Designing a minibinder against a DUF6998 domain

The surface in question belongs to a DUF6998 domain-containing protein from Hyphomicrobiales. It takes in a short helix, the loop that follows, a strand and a further helix, and it mixes aromatic, polar and charged side chains. All structures here are computed, and every verdict on binding comes from a calculated interface score rather than an experiment.

Target sequence: MRYKLPTEIRHLIHARNQLRARYERFGLKFTPDGNLVGDLGEAVAAELFDLQLVDQRGYKGIDAHTREAVPRSVQIKATGRGDNLIFTHTDAPADILIGLVLRYEQEEVEVVYNGPYDVGLFGFHTAWQGQRSQRVSRFRLWNANVKNDDRLQPTLPPLA

Starting minibinder: QSILKAQEKMVKLMKSSKDPDMQELGRYYEIAANADSTDKEQDEAEAKMKEIVKKNLNTPEYQKIKEFAEKNPRVSQFFPKTIEQEAQ

Co-folded model of the target and the binder:
Amino acid sequence: MRYKLPTEIRHLIHARNQLRARYERFGLKFTPDGNLVGDLGEAVAAELFDLQLVDQRGYKGIDAHTREAVPRSVQIKATGRGDNLIFTHTDAPADILIGLVLRYEQEEVEVVYNGPYDVGLFGFHTAWQGQRSQRVSRFRLWNANVKNDDRLQPTLPPLA
Amino acid sequence: QSILKAQEKMVKLMKSSKDPDMQELGRYYEIAANADSTDKEQDEAEAKMKEIVKKNLNTPEYQKIKEFAEKNPRVSQFFPKTIEQEAQ
Repeated sequence: MRYKLPTEIRHLIHARNQLRARYERFGLKFTPDGNLVGDLGEAVAAELFDLQLVDQRGYKGIDAHTREAVPRSVQIKATGRGDNLIFTHTDAPADILIGLVLRYEQEEVEVVYNGPYDVGLFGFHTAWQGQRSQRVSRFRLWNANVKNDDRLQPTLPPLA
Repeated sequence: QSILKAQEKMVKLMKSSKDPDMQELGRYYEIAANADSTDKEQDEAEAKMKEIVKKNLNTPEYQKIKEFAEKNPRVSQFFPKTIEQEAQ
């Protein structure tokens, strides 16, 4: 499921794409760094799924809550590379995972996973700590089998 | 928590089978699931799992493993559902 980036985010990414085109002969990529990628992911997911971002960020493993009568907790993970999502161990895992690929050249976002958070831990050791990665290609496959009741509903229709 | 324990029990069930194909399924499942495996190792293991599943789709030993996985819907989203879909 692909969506147009929100207006101001799209303008930022468009400007980045113009810089990359202008200086392409020098190999300059103007790749957004991890802090910016994280902020973009949270902002995009919050708009797309009508989420309340938490006031405190860090190592809690919860980035947002739904606005449902009984809120569900949400972790948001974004990548511009499109290869892996990174998990840091937390004692308070979210109910839902939203996995995003930021498609800079297309000025779009792809929702690669929308479903139960714990599926993303597939294959981790039961006593795992620190950070572990999980492939985006696996999330795309798993996403096809998520039950509709376990999904957040987007506020917009996807692009064709 | 419960998904990780359920996956561990499923591997033990596969490896404890007297059916050599189920023993191999367990071995490849561990490699494919392991986050420390390389992408190539995971891809090769998944290809082997698909071959074993296709050969054994209707056998009693595979069905026993499938029934165990289906008791945990989140486990079944990866296996058997994803692997069976790609084995077709």

Each step mutates the working design, the best so far, and is compared with it. The binder ends at residue 88, so any higher number belongs to the target.

Problem: The starting design has no reliably modelled pose, so its Gln77, in helix 5, has no known partners. What does p.Gln77Val do?

Solution: Predicted affinity is far higher, and this becomes the working design. Val77 rests against target Val119, Trp142 and Asn145. A compact nonpolar side chain probably suits this largely hydrophobic patch better than a flexible amide.

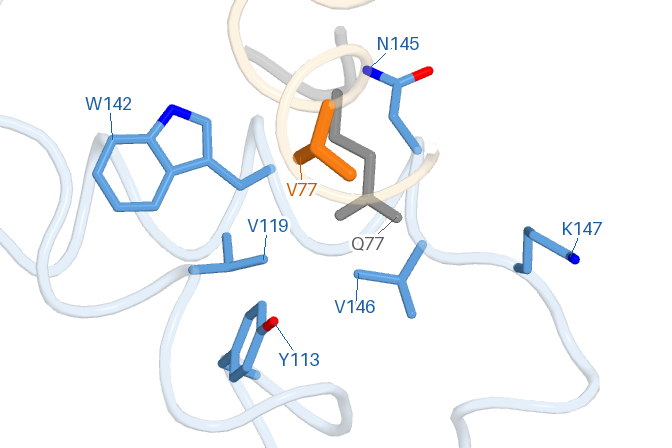
The p.Gln77Val site with target Val119, Trp142 and Asn145, showing the old side chain in gray, the new in orange and target residues in blue. These views use one predicted model apiece and draw its polar contacts as dashes; only those that persist from model to model count as bonds in the text.

Problem: In binder helix 6, Lys81 lies against target Asn145 and Gln85 hydrogen-bonds to it. How does p.Lys81Met/p.Gln85Pro fare?

Solution: It ranks worse and is dropped. Neither new residue keeps a lasting hold on the target, and helix 1 loses contacts with Phe124 and Thr126. Proline cannot replace the glutamine's hydrogen bond and may distort the helix, though either mutation could be responsible.

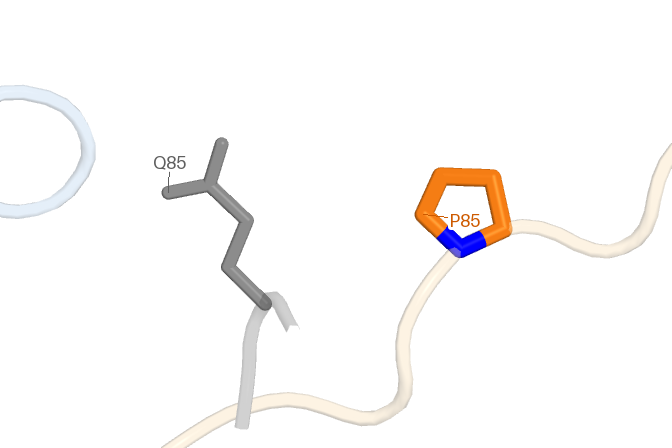
The p.Gln85Pro site, with the old binder overlaid on the new pose and no target residue near enough to draw.

Problem: Ile3, in binder helix 1, touches target Asp118. Ala35, in a loop, bonds backbone to backbone with Gly123 and lies against Phe124. What follows from p.Ile3Leu/p.Ala35Ser?

Solution: The ranking is essentially level, so the working design stays. Both positions keep their contacts, and Ser35 adds a hydrogen bond to Arg132. Lost helix 1 contacts with Leu121, Gly123 and Thr126 may offset that gain.

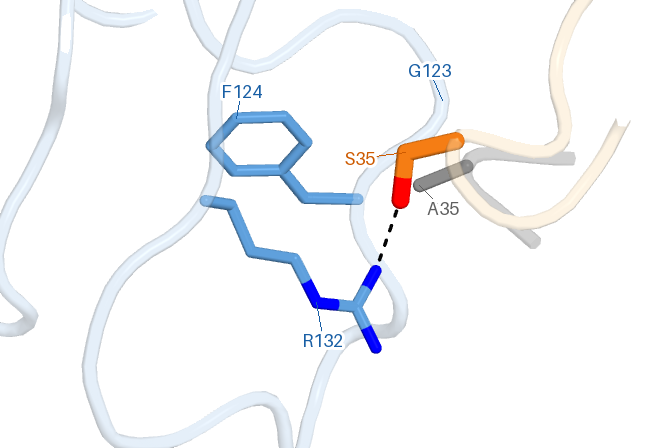
The p.Ala35Ser site with target Gly123, Phe124 and Arg132.

Problem: Binder Arg74, in helix 5, lies across target Pro116, Asp118 and Val119 and forms a salt bridge with Asp118. What is the effect of p.Arg74Gln?

Solution: The mutation is expected to reduce affinity and is not kept. Gln74 still touches Pro116 and Val119, but the neutral amide leaves Asp118, suggesting that the charge pairing matters.

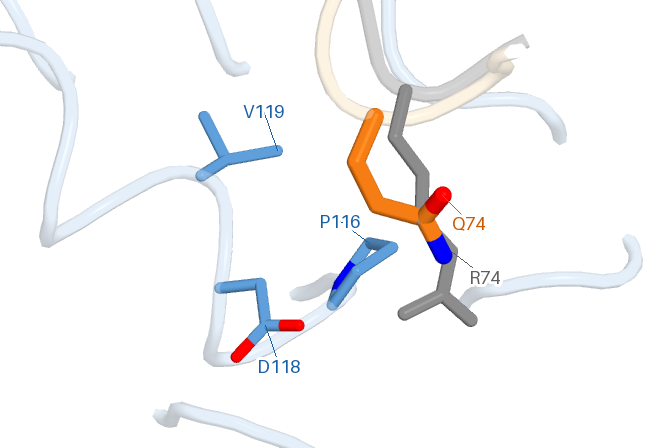
The p.Arg74Gln site with target Pro116, Asp118 and Val119.

Problem: Binder Val11, in helix 1, has no regular target partner, while Ala35 meets Gly123 and Phe124. How does p.Val11Ala/p.Ala35Asn compare?

Solution: It is far superior by the score, and both mutations carry forward. Asn35 keeps the alanine's contacts and adds a hydrogen bond to the backbone of target Ser133, plausibly tying the binder's loop to that strand. Ala11 makes no lasting contact but could act through the binder's fold, so the credit cannot be assigned.

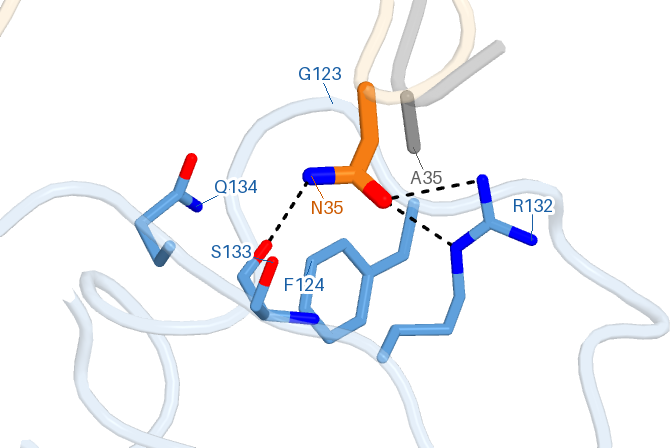
The p.Ala35Asn site with target Gly123, Phe124, Arg132 and Ser133.

Problem: Binder Phe78, in helix 5, rests on target Phe122. What happens with p.Phe78Ile?

Solution: The result is a poorer predicted binder and is set aside. Ile78 reaches Val119 and Trp142 as well as Phe122, but binder Gln42 loses its hydrogen bond to Arg138 and Pro73 leaves Lys147. The smaller side chain may leave space unfilled in this setting.

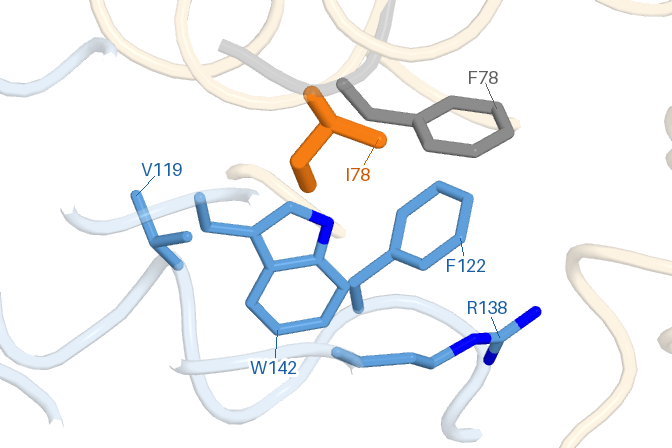
The p.Phe78Ile site with target Val119, Phe122 and Trp142.

Problem: Ala32, in binder helix 2, hydrogen-bonds through its backbone to target Arg138. What does p.Ala32Leu bring?

Solution: It ranks far worse, and the working design stands. The hydrogen bond disappears, Leu32 only grazes Phe122 and Arg138, and binder Thr82 leaves Trp142. The larger side chain may lack room to settle among its present neighbours.

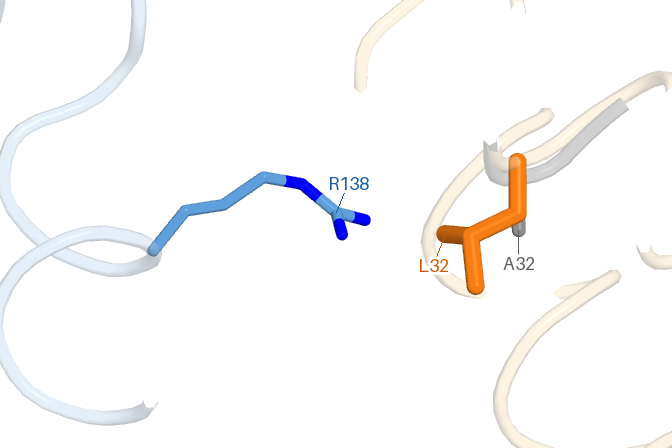
The p.Ala32Leu site with target Arg138.

Problem: Binder Gln42, in helix 3, hydrogen-bonds to target Arg135 and Arg138, the latter also Ala32's partner. What about p.Ala32Leu/p.Gln42Glu?

Solution: Predicted affinity is much lower, so the pair is discarded. Glu42 forms salt bridges with both arginines, while Leu32 merely brushes Gly123 and Arg138. The complementary charge does not make up for the leucine, and its worth alone remains unknown.

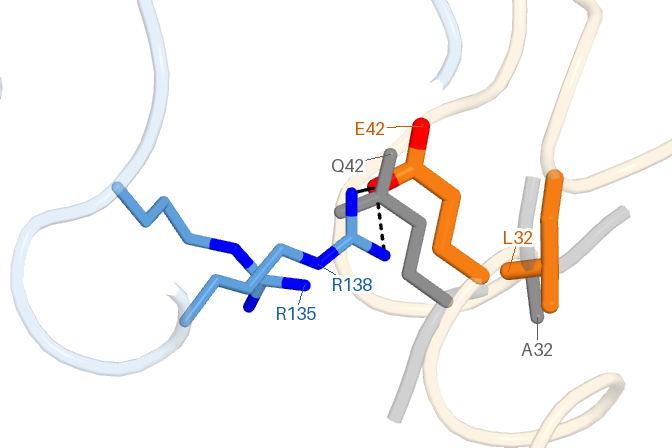
The p.Ala32Leu/p.Gln42Glu sites with target Arg135 and Arg138.

Problem: Binder Lys9, in helix 1, has no lasting target contact, and Ala32 bonds to Arg138. Where does p.Lys9Glu/p.Ala32Leu land?

Solution: It is far inferior by the score and is dropped. Glu9 stays clear of the target. Leu32 now rests on Phe122, but its backbone bond to Arg138 is gone, as is binder Glu46's salt bridge with that arginine. Reaching Phe122 is apparently not enough.

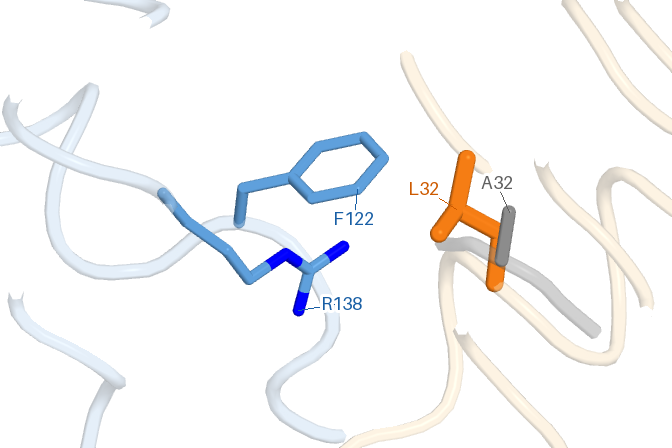
The p.Ala32Leu site with target Phe122 and Arg138.

Problem: With binder Ala32 bonded to target Arg138 and Phe78 resting on Phe122, what does p.Ala32Leu/p.Phe78Ile do?

Solution: The pair is expected to enhance affinity and enters the working design, although each mutation alone ranks worse. Leu32 and binder Tyr29 settle on Phe122, while Ile78 spans Val119, Phe122 and Trp142. Since positions 32 and 78 meet the same ring, shrinking one probably makes room for enlarging the other.

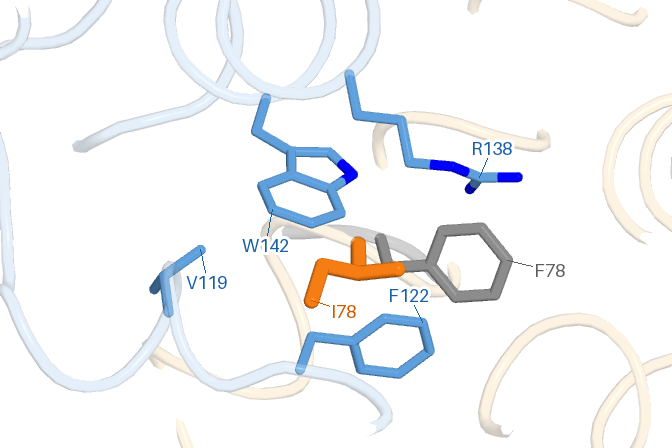
The p.Phe78Ile site with target Val119, Phe122, Arg138 and Trp142.

Problem: Gln1, at the binder's tip, just brushes target Asp118. How does p.Gln1Arg rank?

Solution: Predicted affinity is about the same, and the mutation is not adopted. Arg1 only skims Thr90 and Asp91. A chain end is probably too mobile to hold a useful charge pair.

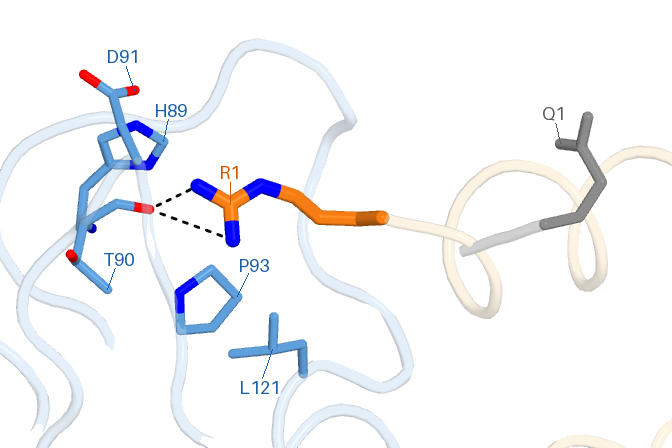
The p.Gln1Arg site, with the old binder overlaid on the new pose, near target Thr90, Asp91 and Leu121.

Problem: Binder Leu32 lies against target Phe122. What comes of p.Leu32Lys?

Solution: It is a far poorer predicted binder, so leucine stays. Lys32 still touches Phe122 and restores the backbone bond to Arg138, but Thr82 leaves Trp142. A positive charge between an aromatic ring and an arginine likely costs more than the hydrogen bond returns.

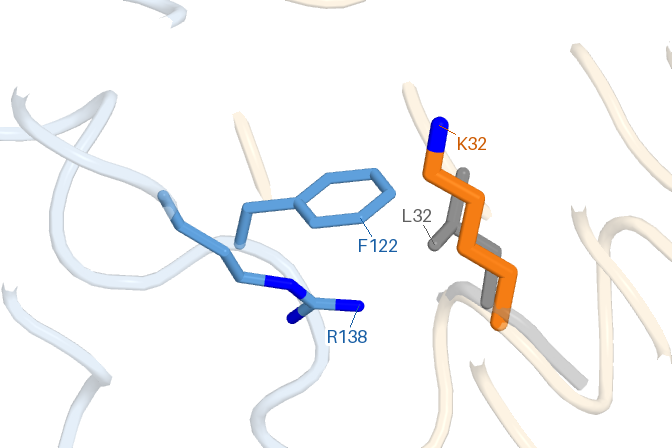
The p.Leu32Lys site with target Phe122 and Arg138.

Problem: Asp36, in the binder's loop, forms a salt bridge with target Arg132. What does p.Asp36Glu change?

Solution: It ranks worse and is left behind. Glu36 has the same charge but finds no stable partner. The extra methylene presumably puts the carboxylate out of position, so length matters along with charge.

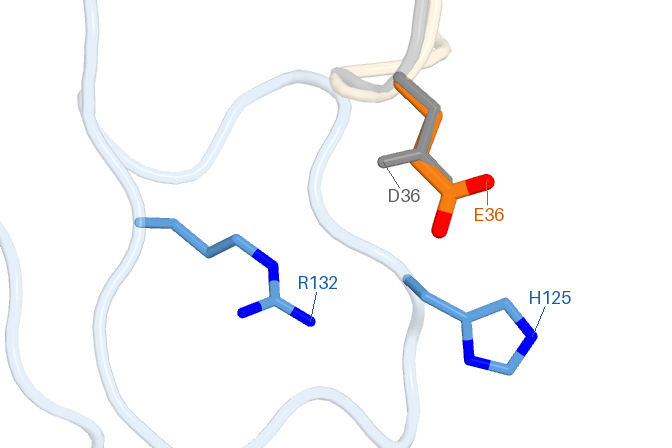
The p.Asp36Glu site with target His125 and Arg132.

Problem: In binder helix 6, Lys81 touches target Asn145, while Thr82 lies against Trp142 and hydrogen-bonds to Asn145. How does p.Lys81Tyr/p.Thr82Trp perform?

Solution: Predicted affinity is far lower, and neither mutation is kept. Tyr81 stays on Asn145 and Trp82 meets Leu141 and Trp142, but positions 82 and 85 both lose their hydrogen bonds to Asn145. The bulky rings may crowd out these polar contacts, though their separate effects are unknown.

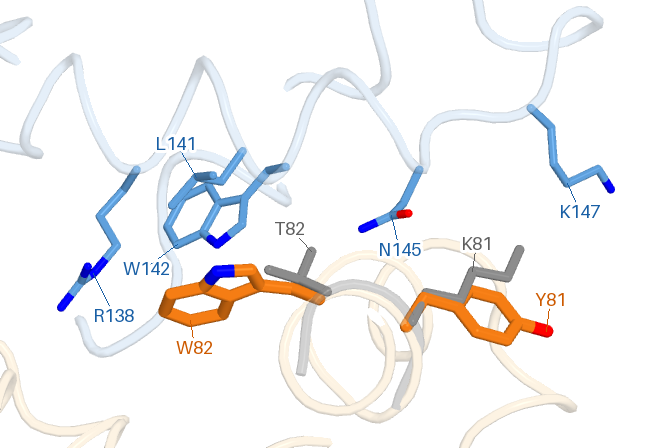
The p.Lys81Tyr/p.Thr82Trp sites with target Leu141, Trp142 and Asn145.

Problem: Binder Asp43, in helix 3, makes a salt bridge with target Arg135. What is the result of p.Asp43Gly?

Solution: The mutation is expected to reduce affinity sharply, so aspartate remains. Gly43 has no lasting target contact, and Ile3 and Thr82 lose hydrophobic contacts elsewhere. Glycine removes the charge and tends to loosen helices, and both effects may contribute.

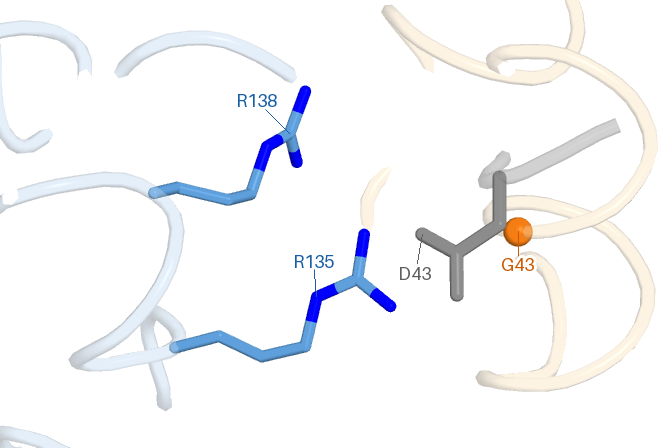
The p.Asp43Gly site with target Arg135 and Arg138.

Problem: Binder Asn35 bonds to the backbones of target Gly123 and Ser133 and touches Phe124. Val77 meets Trp142, Asn145 and Val146. What follows from p.Asn35Pro/p.Val77Phe?

Solution: The pair ranks far worse and is dropped. Pro35 lies against Gly123, Phe124 and His125 and bonds through its backbone to Arg132, but both earlier hydrogen bonds vanish. Phe77 gains Pro116, Val119 and a backbone bond to Asn145 while leaving Trp142. Proline's lack of a backbone NH, phenylalanine's bulk, or both could explain the fall.

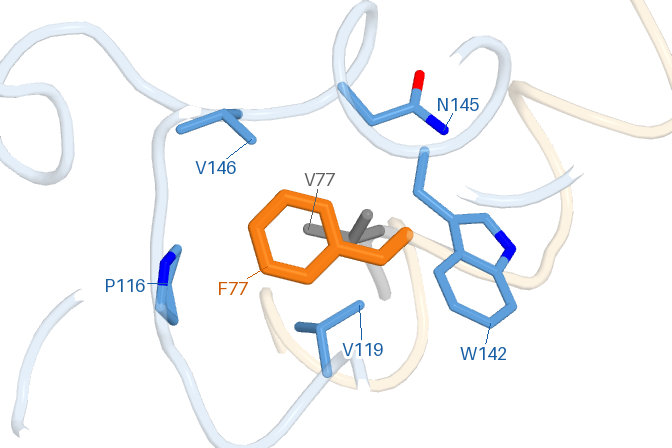
The p.Val77Phe site with target Pro116, Val119, Trp142, Asn145 and Val146.

Problem: Binder Glu8, in helix 1, grazes target Thr126, and Gln42 lies against Arg138. How does p.Glu8Ser/p.Gln42Lys compare?

Solution: It is far inferior by the score and is not retained. Ser8 has no regular partner, while Lys42 still touches Arg138. The contacts change too little to explain this. Repulsion between lysine and the nearby target arginines is plausible, but neither mutation is tested alone.

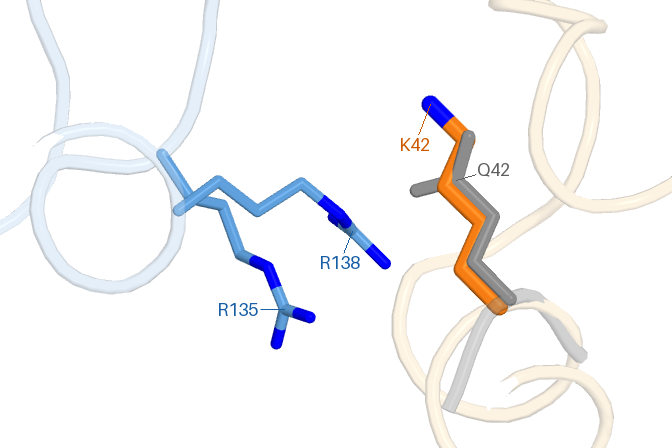
The p.Gln42Lys site with target Arg135 and Arg138.

The best design overall carries p.Val11Ala/p.Ala32Leu/p.Ala35Asn/p.Gln77Val/p.Phe78Ile. It ranks far better than the start, and its interface is predicted with confidence.

Final minibinder: QSILKAQEKMAKLMKSSKDPDMQELGRYYEILANNDSTDKEQDEAEAKMKEIVKKNLNTPEYQKIKEFAEKNPRVSVIFPKTIEQEAQ

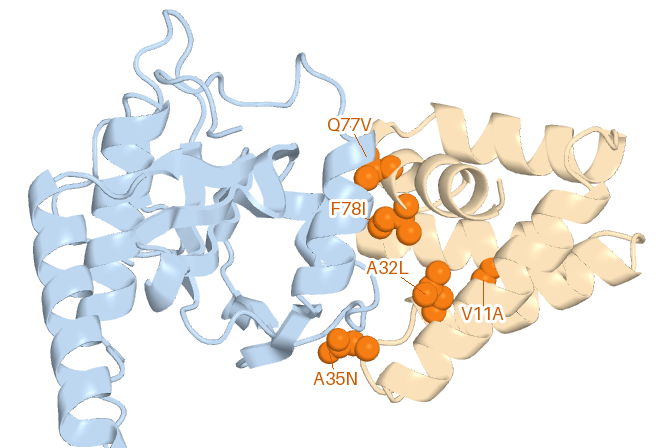
The whole final complex, with the target pale blue, the binder pale orange and side chains that differ from the start as orange spheres.

The predictions favor a closely fitted hydrophobic centre. Binder Ile3, Tyr29, Leu32, Ala33 and Ile78 surround target Phe122, while Val77 and Ile78 cover Trp142. Position 77 does well with a compact nonpolar side chain, and positions 32 and 78 are best sized together.

Around that centre, the models favor well-placed polar partners. Binder Gln7 and Asn35 hydrogen-bond to the target's backbone, and Thr82 and Gln85 to its Asn145. Positive Arg74 pairs with target Asp118, short acidic Asp36 with Arg132, and Asp39 and Asp43 with Arg135.

The predictions argue against lysine at 32, a longer acid at 36, glycine at 43 and loss of the charge at 74. With less certainty, since these appear only in pairs, they also disfavor proline at 35 or 85, large rings at 77, 81 or 82, and lysine at 42. Added contacts alone are no guarantee of higher predicted affinity.